# Shaping a nanobody against a YdhG-like domain-containing protein

Our target is a YdhG-like domain-containing protein from the Terrabacteria group.

Target sequence: MMAAPASVEEYLVALPERQRVALGMLRKTIKAAAPGVTEAISYGMPAFKLNGRFLVSYAAFRNHCSLFPASEAVREALGEELKPYFTGKGTIRFSADEPLPGALVKRIVQVRIEEIAARSRR

Starting nanobody, with residues numbered sequentially along the chain: QVQLQESGGGLVQPGGSLRLSCAASGRISSIYIASWFRQAPGKEREFVAVAIDGPDETFYADSVQGRFTVSRDDAKNTVYLQMNSLKPEDTAVYYCAIDLDPSAPGEDPYWGQGTQVTVSA

Predicted complex (target, then binder):
Amino acid sequence: MMAAPASVEEYLVALPERQRVALGMLRKTIKAAAPGVTEAISYGMPAFKLNGRFLVSYAAFRNHCSLFPASEAVREALGEELKPYFTGKGTIRFSADEPLPGALVKRIVQVRIEEIAARSRR
Amino acid sequence: QVQLQESGGGLVQPGGSLRLSCAASGRISSIYIASWFRQAPGKEREFVAVAIDGPDETFYADSVQGRFTVSRDDAKNTVYLQMNSLKPEDTAVYYCAIDLDPSAPGEDPYWGQGTQVTVSA
Repeated sequence: MMAAPASVEEYLVALPERQRVALGMLRKTIKAAAPGVTEAISYGMPAFKLNGRFLVSYAAFRNHCSLFPASEAVREALGEELKPYFTGKGTIRFSADEPLPGALVKRIVQVRIEEIAARSRR
Repeated sequence: QVQLQESGGGLVQPGGSLRLSCAASGRISSIYIASWFRQAPGKEREFVAVAIDGPDETFYADSVQGRFTVSRDDAKNTVYLQMNSLKPEDTAVYYCAIDLDPSAPGEDPYWGQGTQVTVSA
């Protein structure tokens, strides 16, 4: 039985260069913004978890890259700044040639951390 | 409340095809993540395929890549799994799962009851 990618590194090295570079930078930005996160493969994609809870996930597709999730809390906190990237019900889409600004990624992560903390206290 | 009903399973020969459907009913505004998992006897449930929120956002387990295609019809709240070039190792109960809430992906999905797929000569 053939195994799925065992690690985020295996996922990234299999990508075309432009996407690998873009997602590699995204990965570093998220790790810096969320001390204590762990990495895993979820739904076949790189995911970050914090205290066992889903924080964010990211992936490359044929013609774009995406960051998940853009929850209601994330959308409310970032407002118009997120709007150019937001699609669907909770997806942040970007091009490997136009990566998300690092400051925006950090804010998304910060909101997700607070959201997770609030849900855990329940 | 949300209920999921899978259909389309059955017995098929190696190399054959099946199309699974998963119809969601109840209080559904829209589906955020739609996914398929499978469980063979004596094994843990494993990921098969996912169709995420945005257009063209699908992923597959390596073991089914190129053979299976997940799709969704959001107007009908229905998720599909087209399974081609089936192998005996694809034999399992296939489960549909959906997430409606972007704030907690994968943490409390709705699950169907499963549909049996058997691939044997």

Every structure and binding outcome we discuss is a computed prediction, not a measurement.

## 1. Glu57Ser

We begin in the binder's CDR2 with Glu57Ser. The glutamate lies against the target's Phe61 and Phe68, hydrogen bonds to His64 and Ser66, and forms a salt bridge with Arg93.

The edit is predicted to improve binding, so this variant becomes our working design. Serine keeps only the target's Phe61 and His64, but the binder's Ile33 now reaches target Phe68, and its Ile52 reaches Phe61. Removing a long, charged side chain may let these hydrophobic groups settle together.

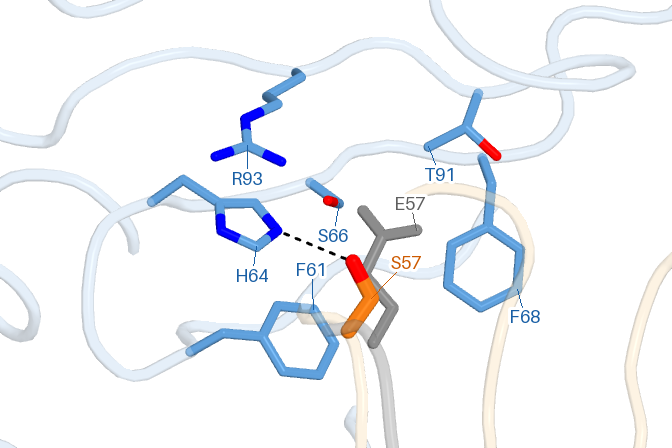
Glu57Ser near target Phe61, His64, Phe68 and Arg93, with the old side chain gray, the new one orange and target residues blue. Dashes in these pictures mark polar contacts in a single prediction; the discussion ignores those that don't recur across predictions.

## 2. Val50Tyr and Thr58Ile

Now take two CDR2 edits together, Val50Tyr and Thr58Ile. Val50 rests against Tyr43 in a target loop, while Thr58 only grazes target Phe61.

This variant underperforms badly in silico, and we leave it behind. Tyr50 hydrogen bonds to the target's Tyr43 backbone, and Ile58 stays peripheral, but the hydrophobic contacts we just gained disappear. The larger ring may wedge the surfaces apart, though we cannot separate the two edits.

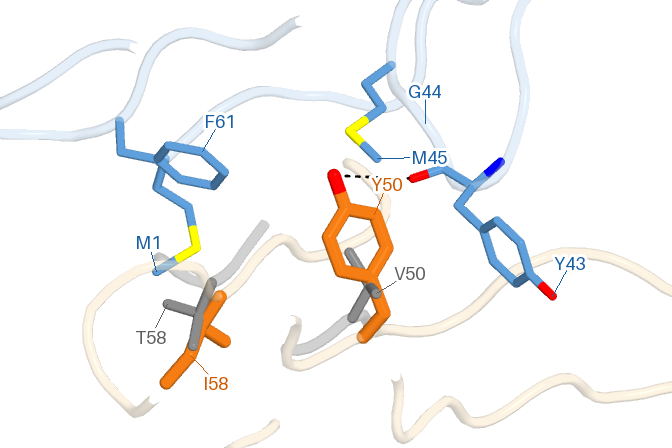
Val50Tyr and Thr58Ile beside target Tyr43, Gly44, Met45 and Phe61.

## 3. Asp53Thr and Asp56Ile

Staying in CDR2, consider Asp53Thr with Asp56Ile. Asp53 nestles into the target's Gly88 to Thr91 loop, hydrogen bonding to its backbone and to the Thr91 side chain. Asp56 just brushes target Phe61 and His64.

The pair is predicted to impair binding severely and is dropped. The model cannot place this binder reliably, so we have no new contacts to read. Disrupting the hydrogen bonds to the loop is a plausible cause, but either edit could contribute.

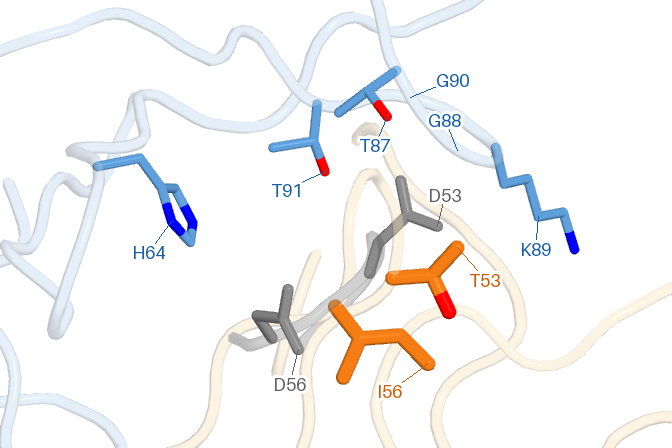
Asp53Thr and Asp56Ile, overlaid on the earlier design's pose, near target His64 and the Thr87 to Thr91 loop.

## 4. Phe59Leu and Ser103Ala

Here we combine Phe59Leu in CDR2 with Ser103Ala in CDR3. In the working design, Phe59 touches target Tyr11 and Gly44, and the Ser103 backbone hydrogen bonds to the target's helical Arg112 and Arg119.

The variant outperforms the working design in silico, and both edits carry forward. Leu59 sits against target Met45 and Phe61, while Ala103 keeps the backbone bond to Arg112. A smaller, flexible hydrophobic side chain may fit better at 59, although this comparison alone cannot divide the credit.

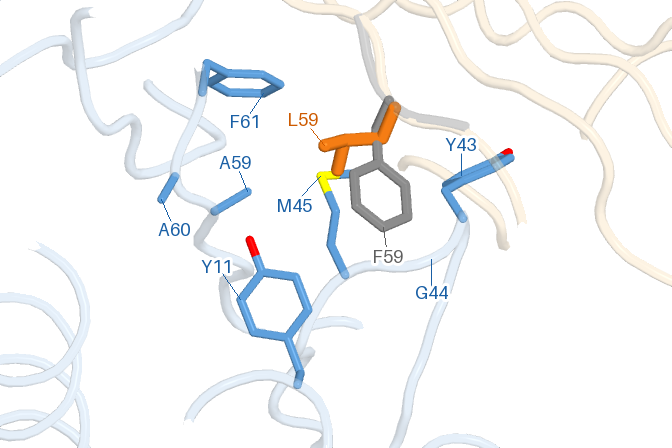
Phe59Leu among target Tyr11, Gly44, Met45 and Phe61.

## 5. Tyr32Leu and Asp53Gln

Next come Tyr32Leu in CDR1 and Asp53Gln in CDR2. Both original residues hold the same target loop: Tyr32 leans on Lys89 and Gly90 and bonds to the Gly90 backbone, while Asp53 bonds along Lys89 to Thr91.

Together they are predicted to impair binding, so neither stays. Leu32 touches only target Gly90 and has no hydroxyl to offer. Gln53 keeps bonds to the loop's backbone but loses Thr91, and the binder's Glu107 loses its salt bridge to target Arg53. A looser hold on the loop probably contributes.

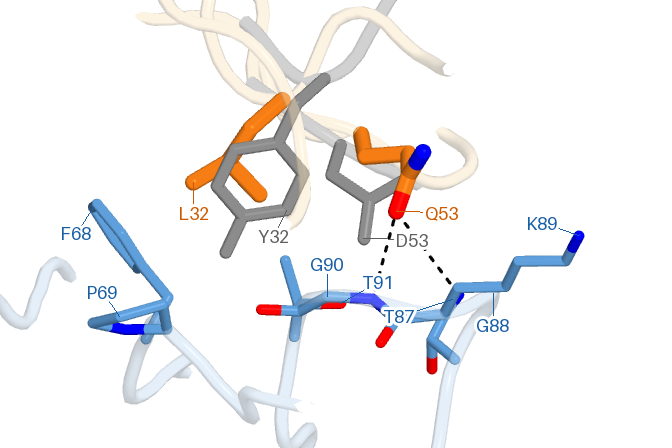
Tyr32Leu and Asp53Gln around target Gly88, Lys89, Gly90 and Thr91.

## 6. Asp53Ser

What about Asp53Ser on its own? Again we are replacing the carboxylate that hydrogen bonds into the target's Lys89 to Thr91 stretch.

Predicted binding is essentially unchanged, and we keep aspartate. Serine still touches target Lys89 and bonds to its backbone, and its own backbone bonds to Thr91. So the charge appears dispensable here, provided a small polar residue can still engage the loop.

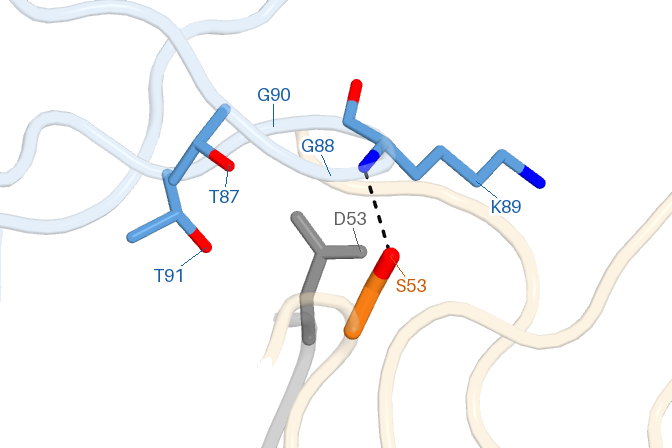
Asp53Ser at the target's Thr87 to Thr91 loop.

## 7. Glu107Arg

Over in CDR3, Glu107Arg reverses a charge. The glutamate lies along the target's strand residues Arg53 and Phe54, forming a salt bridge with the first and a backbone hydrogen bond with the second.

The variant underperforms in silico, so glutamate remains. Those interactions vanish, and the binder's new arginine sits close to target Arg53. Trading attraction for repulsion is the likely explanation.

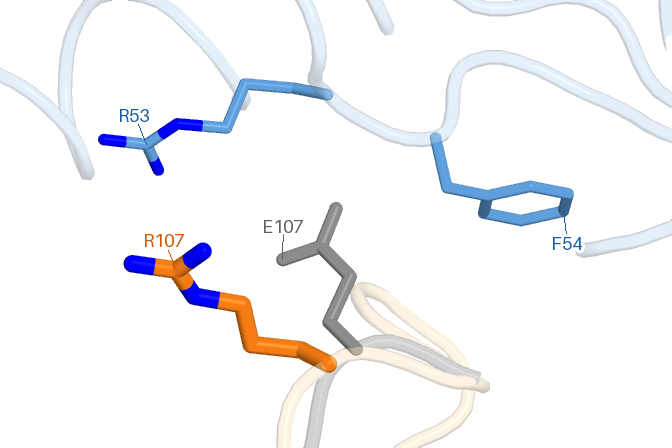
Glu107Arg facing target Arg53 and Phe54.

## 8. Ile33Phe

Back in CDR1, we have Ile33Phe. At this stage the isoleucine rests against the target's Tyr43.

This edit is predicted to improve binding and joins the working design. The ring spans target Tyr43, Met45 and Phe68, and the binder's Gly106 backbone gains a hydrogen bond to Tyr43. The binder's Ile52 gives up its contacts with Met45 and Phe61, but the ring seems to fill this hydrophobic space well enough to compensate.

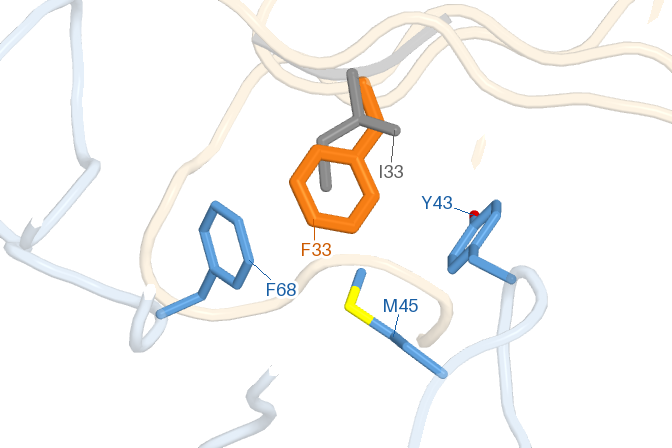
Ile33Phe among target Tyr43, Met45 and Phe68.

## 9. Pro109Glu

Pro109Glu changes a CDR3 residue that makes only glancing contact with target Tyr43.

It is predicted to impair binding, and we keep proline. The glutamate finds no lasting partner on the target, so the contacts explain little. Proline restricts the backbone and may help hold CDR3 in shape.

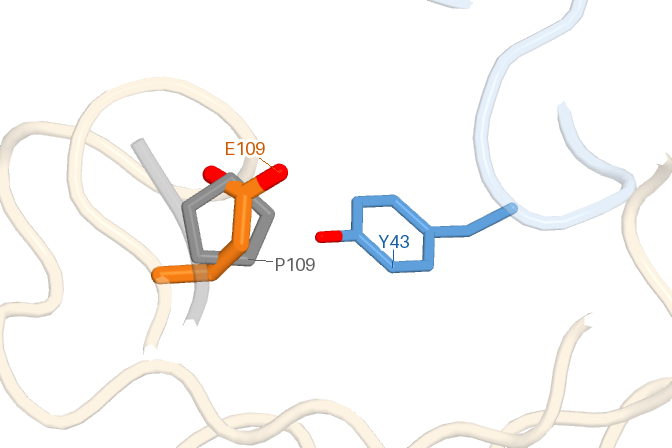
Pro109Glu near target Tyr43.

## 10. Leu59Phe

Leu59Phe restores the starting residue at this CDR2 position. The leucine it replaces fits against target Met45 and Phe61.

The variant underperforms by a wide margin in silico, so leucine stays. Notice that phenylalanine keeps both target partners and adds Tyr11 and Gly44. Touching more residues need not mean fitting better, and the rigid ring may be too bulky. This suggests that leucine contributed to the gain in variant 4.

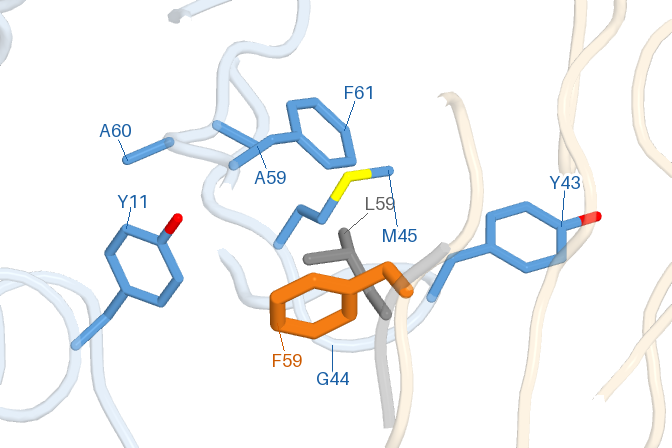
Leu59Phe beside target Tyr11, Gly44, Met45 and Phe61.

## 11. Asp101Asn

Asp101Asn removes a charge from CDR3 while preserving the side chain's shape. The aspartate forms a salt bridge with Arg119, on a target helix.

Predicted binding holds about level, and the working design stands. Asparagine makes no persistent target contact, and the binder's Ala103 loses touch with Arg119. This bridge apparently adds little, perhaps because water competes for both charges.

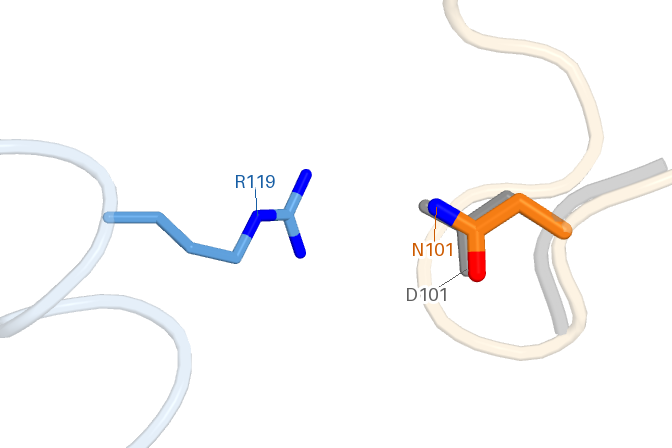
Asp101Asn near target Arg119.

## 12. Asp56Glu

Asp56Glu lengthens a CDR2 side chain that only skims target Phe61 and His64.

The variant performs about the same in silico and is not adopted. Glutamate reaches target Arg93 for a salt bridge, and the binder's Asp74 pairs with target Lys89. However, the binder's Ser30 and Asp53 lose hydrogen bonds to Lys89, and its Arg72 comes near that positive charge. Gains and losses may simply cancel.

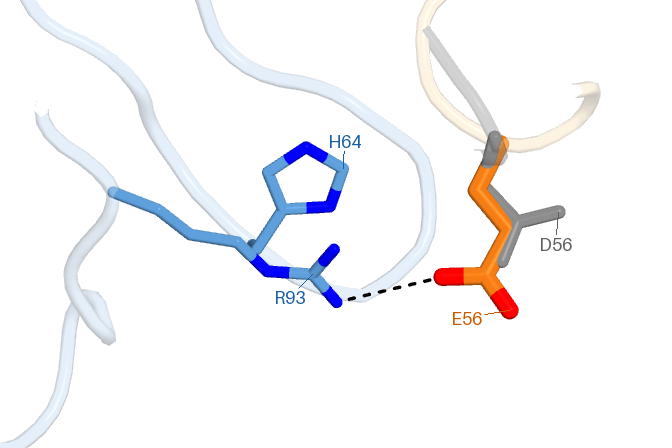
Asp56Glu with target His64 and Arg93.

## 13. Asp53Ser and Leu59Phe

Now we pair two CDR2 edits, Asp53Ser and Leu59Phe. Asp53 holds the target's Gly88 to Thr91 loop, and Leu59 meets target Met45 and Phe61.

The combination is predicted to impair binding sharply, and we discard it. Ser53 retains only target Lys89. Phe59 adds target Ala59 and Ala60, while the binder's Gly106 loses its bond to Tyr43. Since serine alone was neutral in an earlier design and phenylalanine alone was very costly, the ring is the likelier cause.

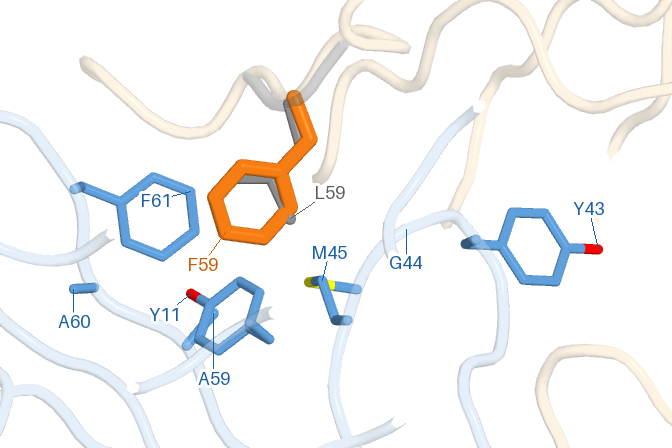
Leu59Phe near target Met45, Ala59, Ala60 and Phe61.

## 14. Ser30Gln and Leu100Trp

This variant combines Ser30Gln in CDR1 with Leu100Trp in CDR3. Both original residues hydrogen bond to target Lys89 through their backbones, and Ser30 also uses its side chain.

We see little change in predicted binding and keep the original residues. Gln30 hardly reaches target Lys89, Trp100 has no stable partner, and the binder's Tyr32 and Pro102 also slip off that lysine. These contacts seem to be dispensable.

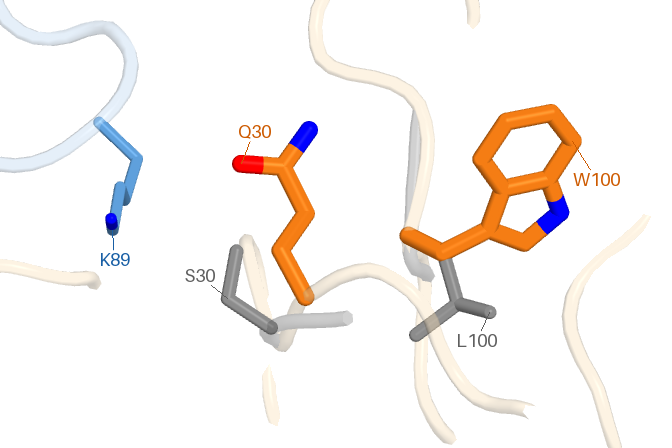
Ser30Gln and Leu100Trp around target Lys89.

## 15. Ser30Asn

Ser30Asn puts a shorter amide at the same CDR1 position, where serine hydrogen bonds to target Lys89.

In silico the variant roughly matches the working design, which stays as it is. Asparagine rests against the lysine without those hydrogen bonds, again suggesting that they count for little.

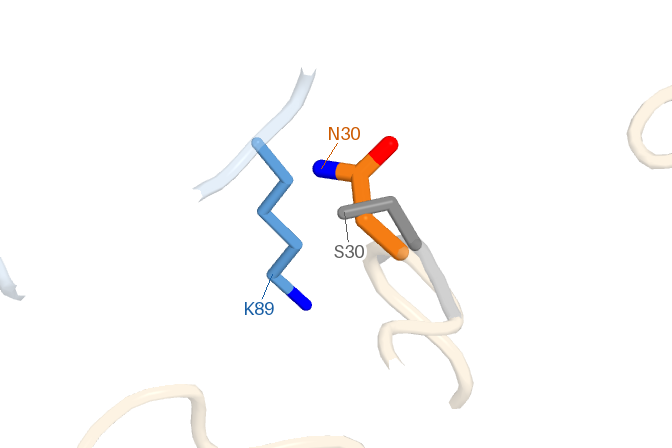
Ser30Asn beside target Lys89.

## 16. Leu59Val

With Leu59Val, we shorten the CDR2 side chain that sits against target Met45 and Phe61.

Predicted binding barely moves, and we retain leucine. Valine keeps both target partners and adds Gly44. Elsewhere, the binder's Asp56 gains a salt bridge to target Arg93, while its Ser30 lets go of Lys89. A compact aliphatic residue appears sufficient at 59.

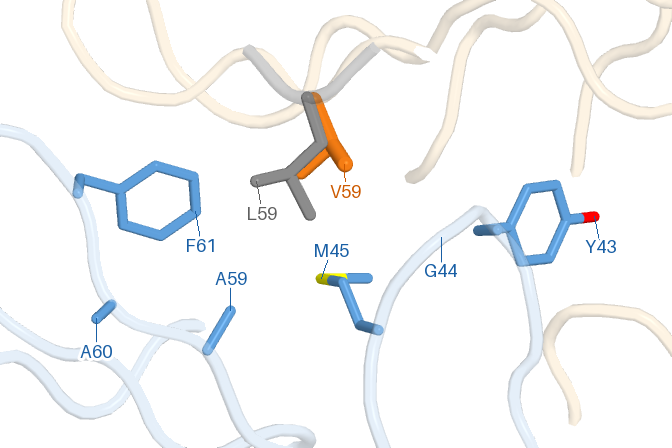
Leu59Val among target Gly44, Met45 and Phe61.

## 17. Leu59Trp

Leu59Trp enlarges that same side chain, replacing the leucine at target Met45 and Phe61 with an indole ring.

The edit is predicted to impair binding greatly and is set aside. Tryptophan leaves both partners for target Tyr11 and Gly44, bonding to the Gly44 backbone. With leucine and valine tolerated and both aromatics penalized, limited room is the simplest inference.

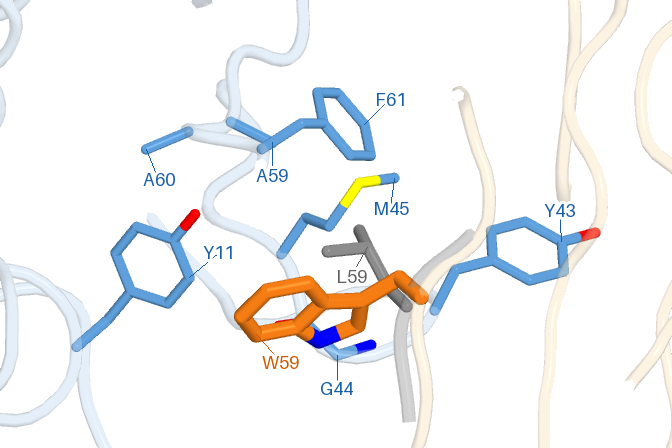
Leu59Trp near target Tyr11, Gly44, Met45 and Phe61.

## What this target wants from a binder

Our best design is variant 8, carrying Ile33Phe, Glu57Ser, Phe59Leu and Ser103Ala. It far outperforms the starting nanobody in silico, and its interface is predicted with confidence.

Final sequence: QVQLQESGGGLVQPGGSLRLSCAASGRISSIYFASWFRQAPGKEREFVAVAIDGPDSTLYADSVQGRFTVSRDDAKNTVYLQMNSLKPEDTAVYYCAIDLDPAAPGEDPYWGQGTQVTVSA

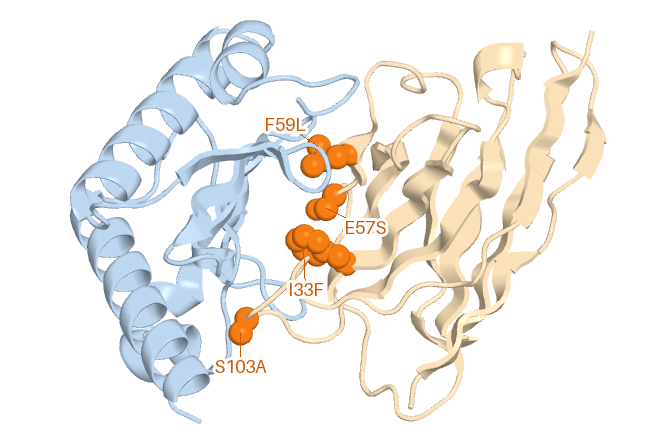
The final complex, with the target pale blue, the binder pale orange and the side chains that differ from the start as orange spheres.

The predictions favor, above all, a well-fitted hydrophobic surface over target Tyr43, Met45, Phe61 and Phe68. On the binder, that means phenylalanine at 33, a small serine at 57, and leucine or valine at 59. The binder's Phe37, Phe47 and Val50 also surround target Tyr43, though Val50 was changed only in a pair and the others never.

Around that core, the modelled interface uses the binder's Tyr32 and a small polar residue at 53, aspartate or serine, to hold the target's Gly88 to Thr91 loop. In CDR3, the predictions prefer glutamate at 107, opposite target Arg53, and proline at 109. Binder positions 30, 100 and 101 look more forgiving, and a new salt bridge to target Arg93 brings no net predicted gain.

The predictions argue against an aromatic ring at binder position 59, a positive charge at 107 and glutamate at 109. They also disfavor Val50Tyr with Thr58Ile, Asp53Thr with Asp56Ile, and Tyr32Leu with Asp53Gln, without telling us which edit in each pair is responsible.